The binder covers a largely helical face of an Hpt domain protein from Marinomonas. This surface combines exposed leucines, an isoleucine and a tyrosine with small polar residues and a lysine-rich flank. The binder lays two helices and their connecting loop against it.

Target sequence: MIDKAYLDSLTELLGKSTVDQIRLEYVQDSTNKLNQLMSAWGNRDFEELQQLSHSLKSASLNMAAKQFAQQCEIIEKSAKKEDETPIQTVIESLSDLHRETLMALSGYFSMLK

Starting binder sequence: SPLEDLERKKRELFEDAKRNIMEVVEEQGGNFTDEDIEADIEDIRKFVAIVGELEYEEIIAEMKAQQ

Modelled complex:
Amino acid sequence: MIDKAYLDSLTELLGKSTVDQIRLEYVQDSTNKLNQLMSAWGNRDFEELQQLSHSLKSASLNMAAKQFAQQCEIIEKSAKKEDETPIQTVIESLSDLHRETLMALSGYFSMLK
Amino acid sequence: SPLEDLERKKRELFEDAKRNIMEVVEEQGGNFTDEDIEADIEDIRKFVAIVGELEYEEIIAEMKAQQ
């Protein structure tokens, strides 16, 4: 779900407080972007879908959310081709995966003490 | 100095984040184009800049609290 080794290296470099602050910003930003991504998909706005999925992928990689980022990558590449089938498949579970990702991040920081 | 330490942290963060992205690219079997990789690196630069501003403000606030 998350890359714990990468989070460990960020925390060692920047400190728990800073990385947790960045995590809380990611929670807000990723939630907003996911909502916009769902709207773009509903409108079949492939250009916006591509831009949002790219941004969400990049933010997720920077927060060690590798699995969620990989699904955003599928959407990004499929939107470039306007290939709806892979997008539909990913989107069916994307909100659940996002919630699981945020829970895993929250769990990581609650155990750092 | 705290500001010199910040610049060192930003360089290390950039290299760590870049290594993380390149591991993902390798796992994907090289499906990334050069353009995809450059876009990801540019997003890392933006991430590092945001982190740097956050740390800088904390350093300045701490210096003011010491007056």

All structures and outcomes described here are computed predictions, not laboratory measurements. Each trial is made from, and compared with, the best design so far, called the incumbent. Replacements always refer to the binder.

## Trial 1: R8M+D43A

R8, in helix 1, has no steady target contact, whereas D43, in helix 2, hydrogen-bonds to target H54 and S58. The pair is predicted to be strongly destabilizing for binding and is dropped. The variant cannot be placed reliably on the target. Loss of the aspartate's hydrogen bonds is the likelier cause, although neither replacement is tested alone.

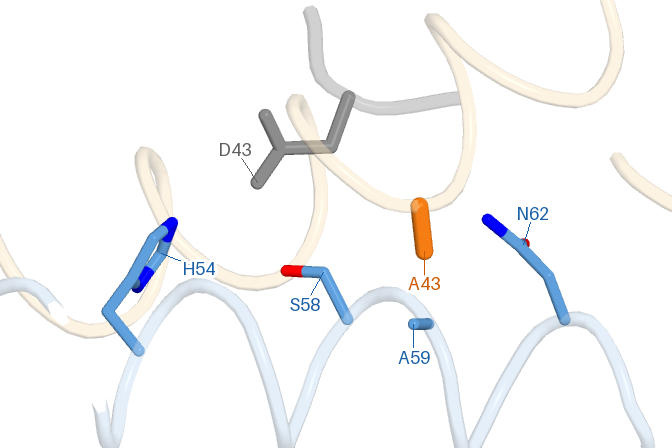
D43A is overlaid on the incumbent's pose near target H54 and S58, with the old side chain gray, the new one orange and target residues blue. Here and below, any dashes link polar atoms that lie close in one sampled model; only those that persist from model to model count as bonds in the text.

## Trial 2: L13R

Binder L13, in helix 1, rests against target L14. The variant is expected to be a far worse binder and is discarded. No dependable pose emerges, suggesting that this hydrophobic patch accommodates leucine much better than a long, charged side chain.

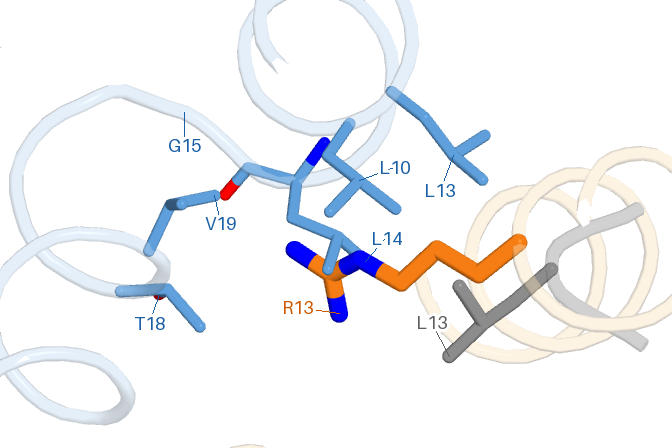
L13R is overlaid on the incumbent's pose near target L10, L13 and L14.

## Trial 3: D40T

D40, in helix 2, forms a salt bridge with target K57. Modelled with the target, the variant appears to bind far more weakly and is not kept. Its placement is uncertain. Beyond removing the charge, threonine introduces a β-branched side chain that may suit this helical site poorly.

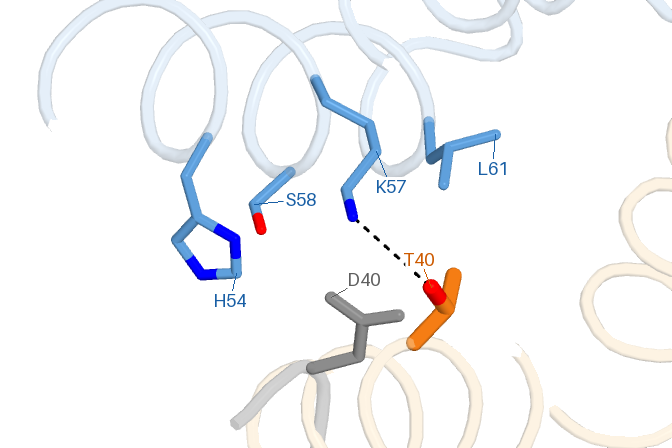
D40T is shown with target H54, K57, S58 and L61.

## Trial 4: Q28L

Q28, in helix 1, grazes target Q70. The replacement is predicted to be about neutral for binding, and the incumbent stays. Leucine lies against target Q70 and I74, but extra packing here apparently adds little.

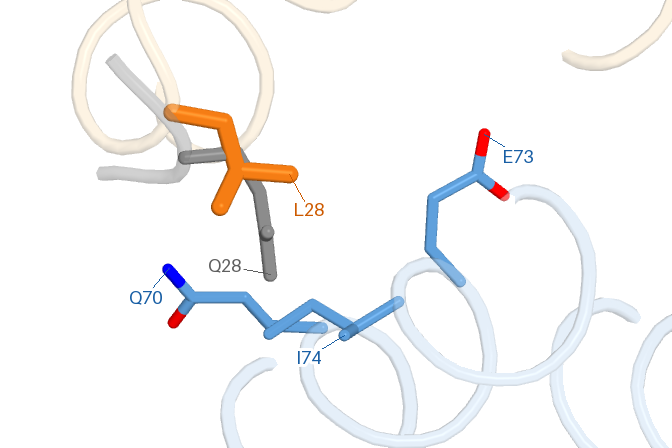
Q28L is shown with target Q70, E73 and I74, with the incumbent overlaid on the variant's pose.

## Trial 5: A17L+E55N

A17, in helix 1, lightly contacts target Y6 and N62, and E55, in helix 2, hydrogen-bonds to target T18. The prediction is a much worse binder, and the pair is dropped. No reliable pose is obtained. Leucine may crowd the interface, and the shorter asparagine may fail to reach T18.

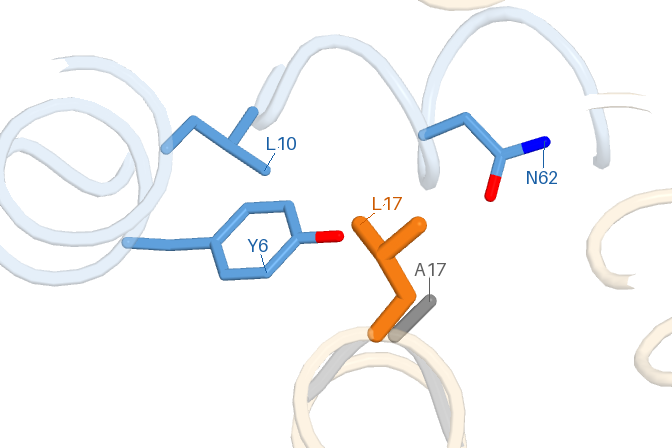
A17L is overlaid on the incumbent's pose near target Y6, L10 and N62.

## Trial 6: E58K

E58, in helix 2, makes marginal contact with target T18. In the modelled complex the variant seems a stronger binder, and it becomes the incumbent. Lysine hydrogen-bonds to target S17 and T18, probably because its long, flexible chain brings a donor within reach of these polar residues.

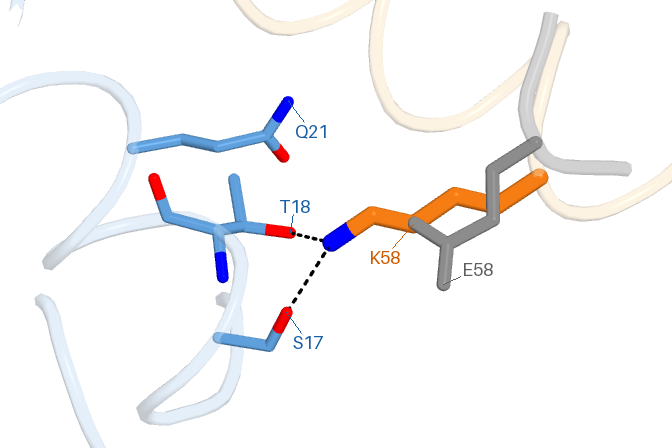
E58K is shown with target S17, T18 and Q21.

## Trial 7: E12D+L13Y

In helix 1, binder E12 lies against target L13, and binder L13 against target L14. The computed effect on binding is strongly destabilizing, so neither replacement is kept. The variant has no trustworthy placement. Aspartate may be too short, or tyrosine too bulky, to preserve the fit against these leucines.

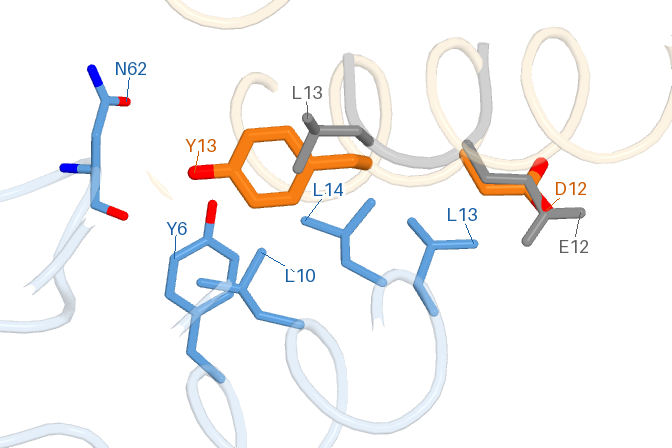
E12D+L13Y is overlaid on the incumbent's pose near target L10, L13 and L14.

## Trial 8: V24W

V24, in helix 1, contacts target L61 and K66. The variant is predicted to be a far better binder and becomes the incumbent. Tryptophan keeps those contacts and extends to target K57, A69, Q70 and E73. Its broad ring probably covers nonpolar surface, including lysine methylenes, that valine leaves exposed.

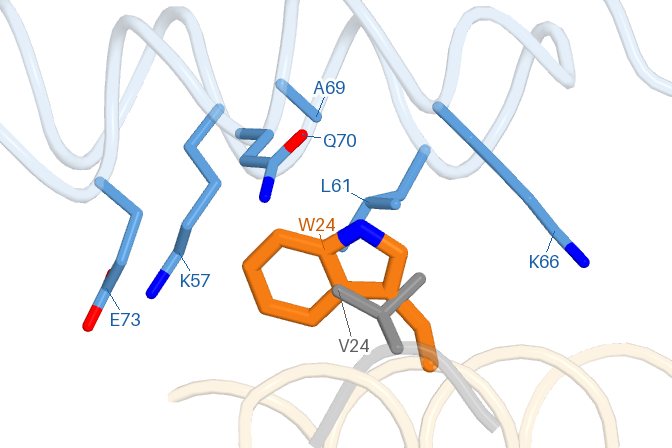
V24W is shown with target K57, L61, K66, A69, Q70 and E73.

## Trial 9: D36E

In the incumbent, D36 of helix 2 pairs with target K77. The modelled variant appears to bind about equally well and is not adopted. Glutamate forms salt bridges with target K77 and K80, but the added pairing brings no evident gain.

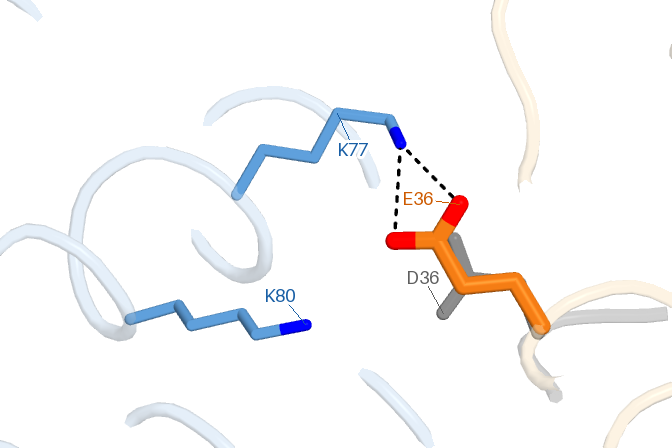
D36E is shown with target K77 and K80.

## Trial 10: A17L

Binder A17 only brushes target Y6 in this incumbent. The replacement is predicted to destabilize binding and is rejected. Leucine packs more fully against Y6, so the contacts do not explain the decline. A larger residue may hinder close seating of helix 1.

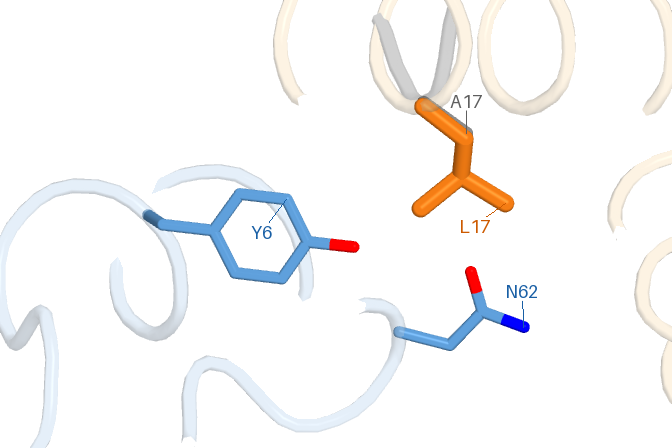
A17L is shown with target Y6 and N62.

## Trial 11: E27Y

E27, in helix 1, is just within reach of target K66. A worse binder is expected, and glutamate is retained. Tyrosine finds no stable target contact, and the replacement probably sacrifices an attraction to the nearby lysine.

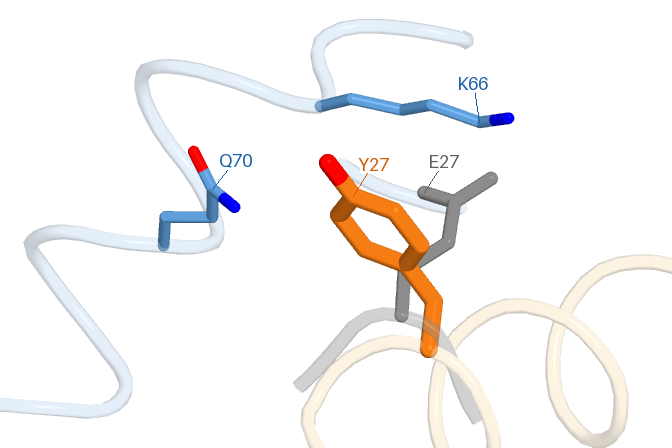
E27Y is shown with target K66 and Q70.

## Trial 12: D36E+I50R

D36 pairs with target K77, while I50, also in helix 2, has no consistent target contact. Modelled in complex, the variant seems to bind more strongly, and both replacements are carried forward. E36 forms salt bridges with target K77 and K80, and R50 with target E25. Because D36E alone is about neutral on the same incumbent, the gain probably depends on the arginine reaching this acidic residue.

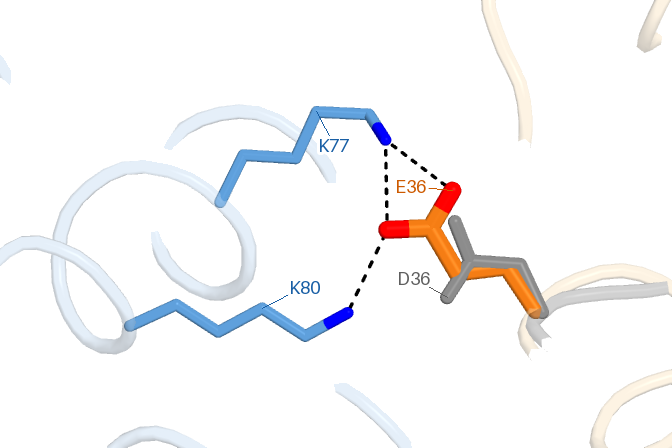
D36E is shown beside target K77 and K80.

## Trial 13: A17I

Binder A17 sits at the edge of contact with target Y6 and N62. The predicted verdict is destabilizing for binding, and alanine stays. Isoleucine touches the same residues just as lightly. Binder L54 gains packing against target Q21, but binder N20 loses its hydrogen bond to the backbone of target L61, suggesting that the added bulk disturbs the neighbouring helical turn.

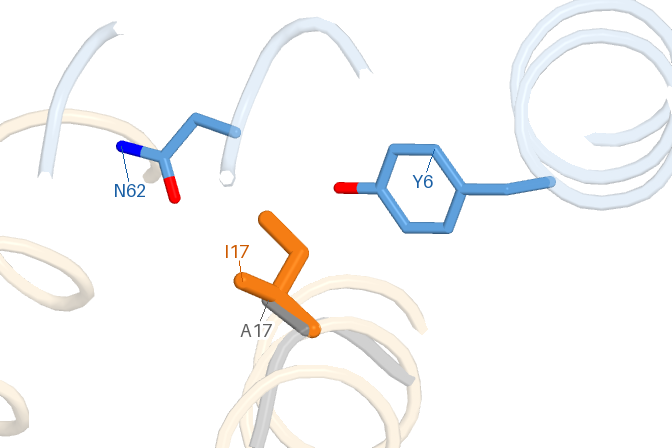
A17I is shown with target Y6 and N62.

## Trial 14: D43P+E55K

D43 hydrogen-bonds to target H54 and S58, and E55 to target T18. The variant is computed to be a far worse binder and is discarded. Those bonds disappear and the pose shifts, leaving P43 against target S58 and K55 against target L13. Binder L13 moves from target L14 to Y6, S9 and L10, while binder E12 and N20 lose packing. Proline may also distort helix 2, but the two effects cannot be separated.

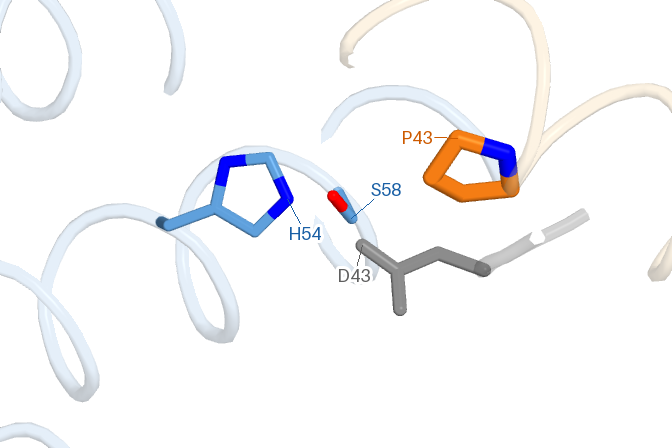
D43P is shown with target H54 and S58.

## Trial 15: A17V+W24D

A17 grazes target Y6 and N62, while W24 covers target K57, L61, K66, A69 and E73. The modelled complex indicates much weaker binding, and the incumbent stands. Valine's contacts remain marginal. D24 gives up the ring's packing and places negative charge near target E73, and binder E36 loses its bridge to target K77. W24D plausibly dominates, though valine may contribute.

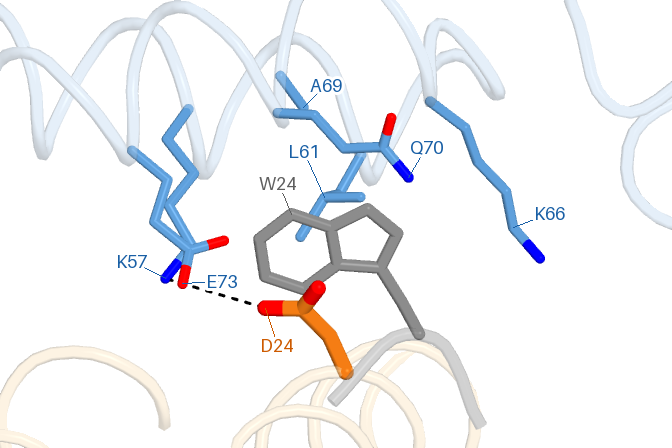
W24D is shown with target K57, L61, K66, A69, Q70 and E73.

## Trial 16: N20D+E36R

N20, in helix 1, rests on target Y6 and hydrogen-bonds to the target L61 backbone, while E36 bridges target K77 and K80. The pair is predicted to destabilize binding severely and is dropped. D20 keeps the Y6 contact but loses the hydrogen bond, presumably for want of an amide donor. R36 pairs with target E73 and E76 but approaches the positive K57. Binder L54 gains contact with target I22, whereas binder L13 and I21 lose target L14 and L61, respectively. Either replacement could be responsible.

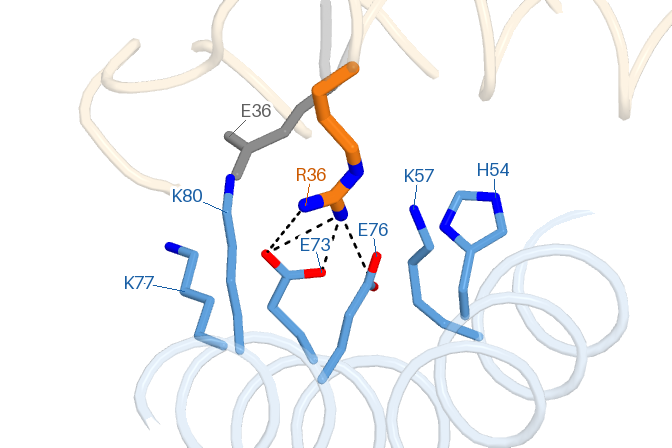
E36R is shown with target K57, E73, E76, K77 and K80.

## Trial 17: D40L+L54I

D40 pairs with target K57, and L54, also in helix 2, skims target Q21, I22 and E25. The prediction is a better binder, which becomes the incumbent. L40 lightly contacts target K57, S58 and L61, and I54 settles against Q21. Binder W24 gains a hydrogen bond to the target K66 backbone, while F32, in the binder's loop, loses contact with target K77. The K57 salt bridge thus appears dispensable, and leucine may suit the helix better than threonine, but neither replacement can be credited alone.

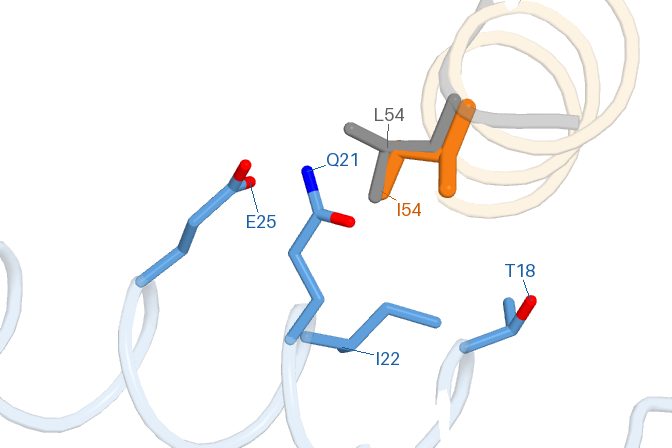
L54I is shown with target T18, Q21, I22 and E25.

## Trial 18: D16M+I54L

D16, in helix 1, scarcely contacts target Y6 and L13, and I54 rests against target Q21. As modelled, the variant seems little different as a binder and is not adopted. Methionine spreads over target Y6, S9, L10 and L13, while L54 returns to glancing contacts. A gain at one site may offset a loss at the other, or both may matter little.

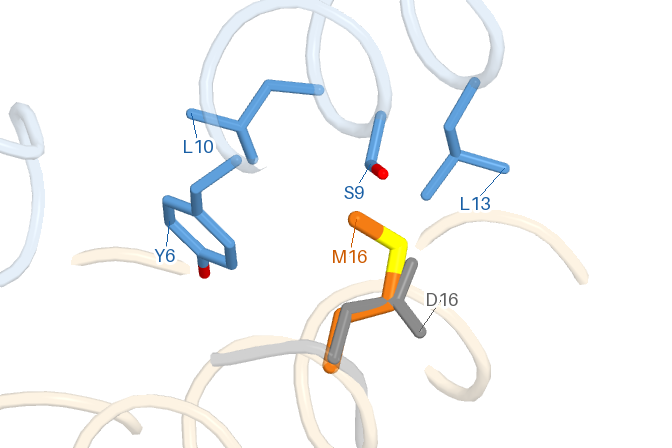
D16M is shown with target Y6, S9, L10 and L13.

## Final design

The best design is that of trial 17, carrying V24W+D36E+D40L+I50R+L54I+E58K. It is predicted to bind far better than the start, with a confidently modelled interface.

Final binder sequence: SPLEDLERKKRELFEDAKRNIMEWVEEQGGNFTDEEIEALIEDIRKFVARVGEIEYEKIIAEMKAQQ

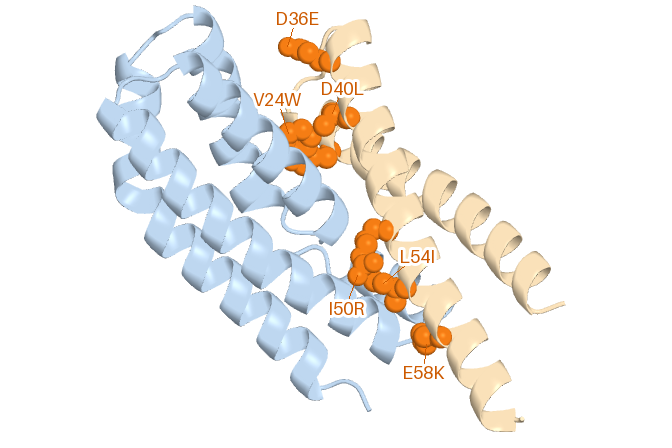
The final complex is shown with the target pale blue, the binder pale orange and side chains that differ from the start as orange spheres.

## What the target favors

On binder helix 1, the predictions most clearly favor tryptophan at position 24, covering the surface around target L61, K66 and A69. They also favor keeping leucine at 13 against target L14, alanine at 17 and glutamate at 27 near target K66. Asparagine at 20 probably serves as a donor to the target L61 backbone.

On helix 2, they favor complementary polar groups: either acid at 36 for target K77 and K80, arginine at 50 for target E25, and lysine at 58 for target T18. Aspartate at 43, bonding to target H54 and S58, and glutamate at 55, bonding to T18, appear worth keeping, although the evidence comes from paired replacements. Leucine at 40 and isoleucine at 54 are supported only together. Binder K9, I21, F32, F47 and V51 supply further packing but are untested.

The predictions disfavor larger residues at binder position 17, arginine at 13, tyrosine at 27 and threonine at 40. Less directly, they argue against tyrosine at 13, proline at 43, and charges at 24 or 36 that face like charges on the target. Added contact alone, as with leucine at 17 or 28, is not enough to improve predicted binding.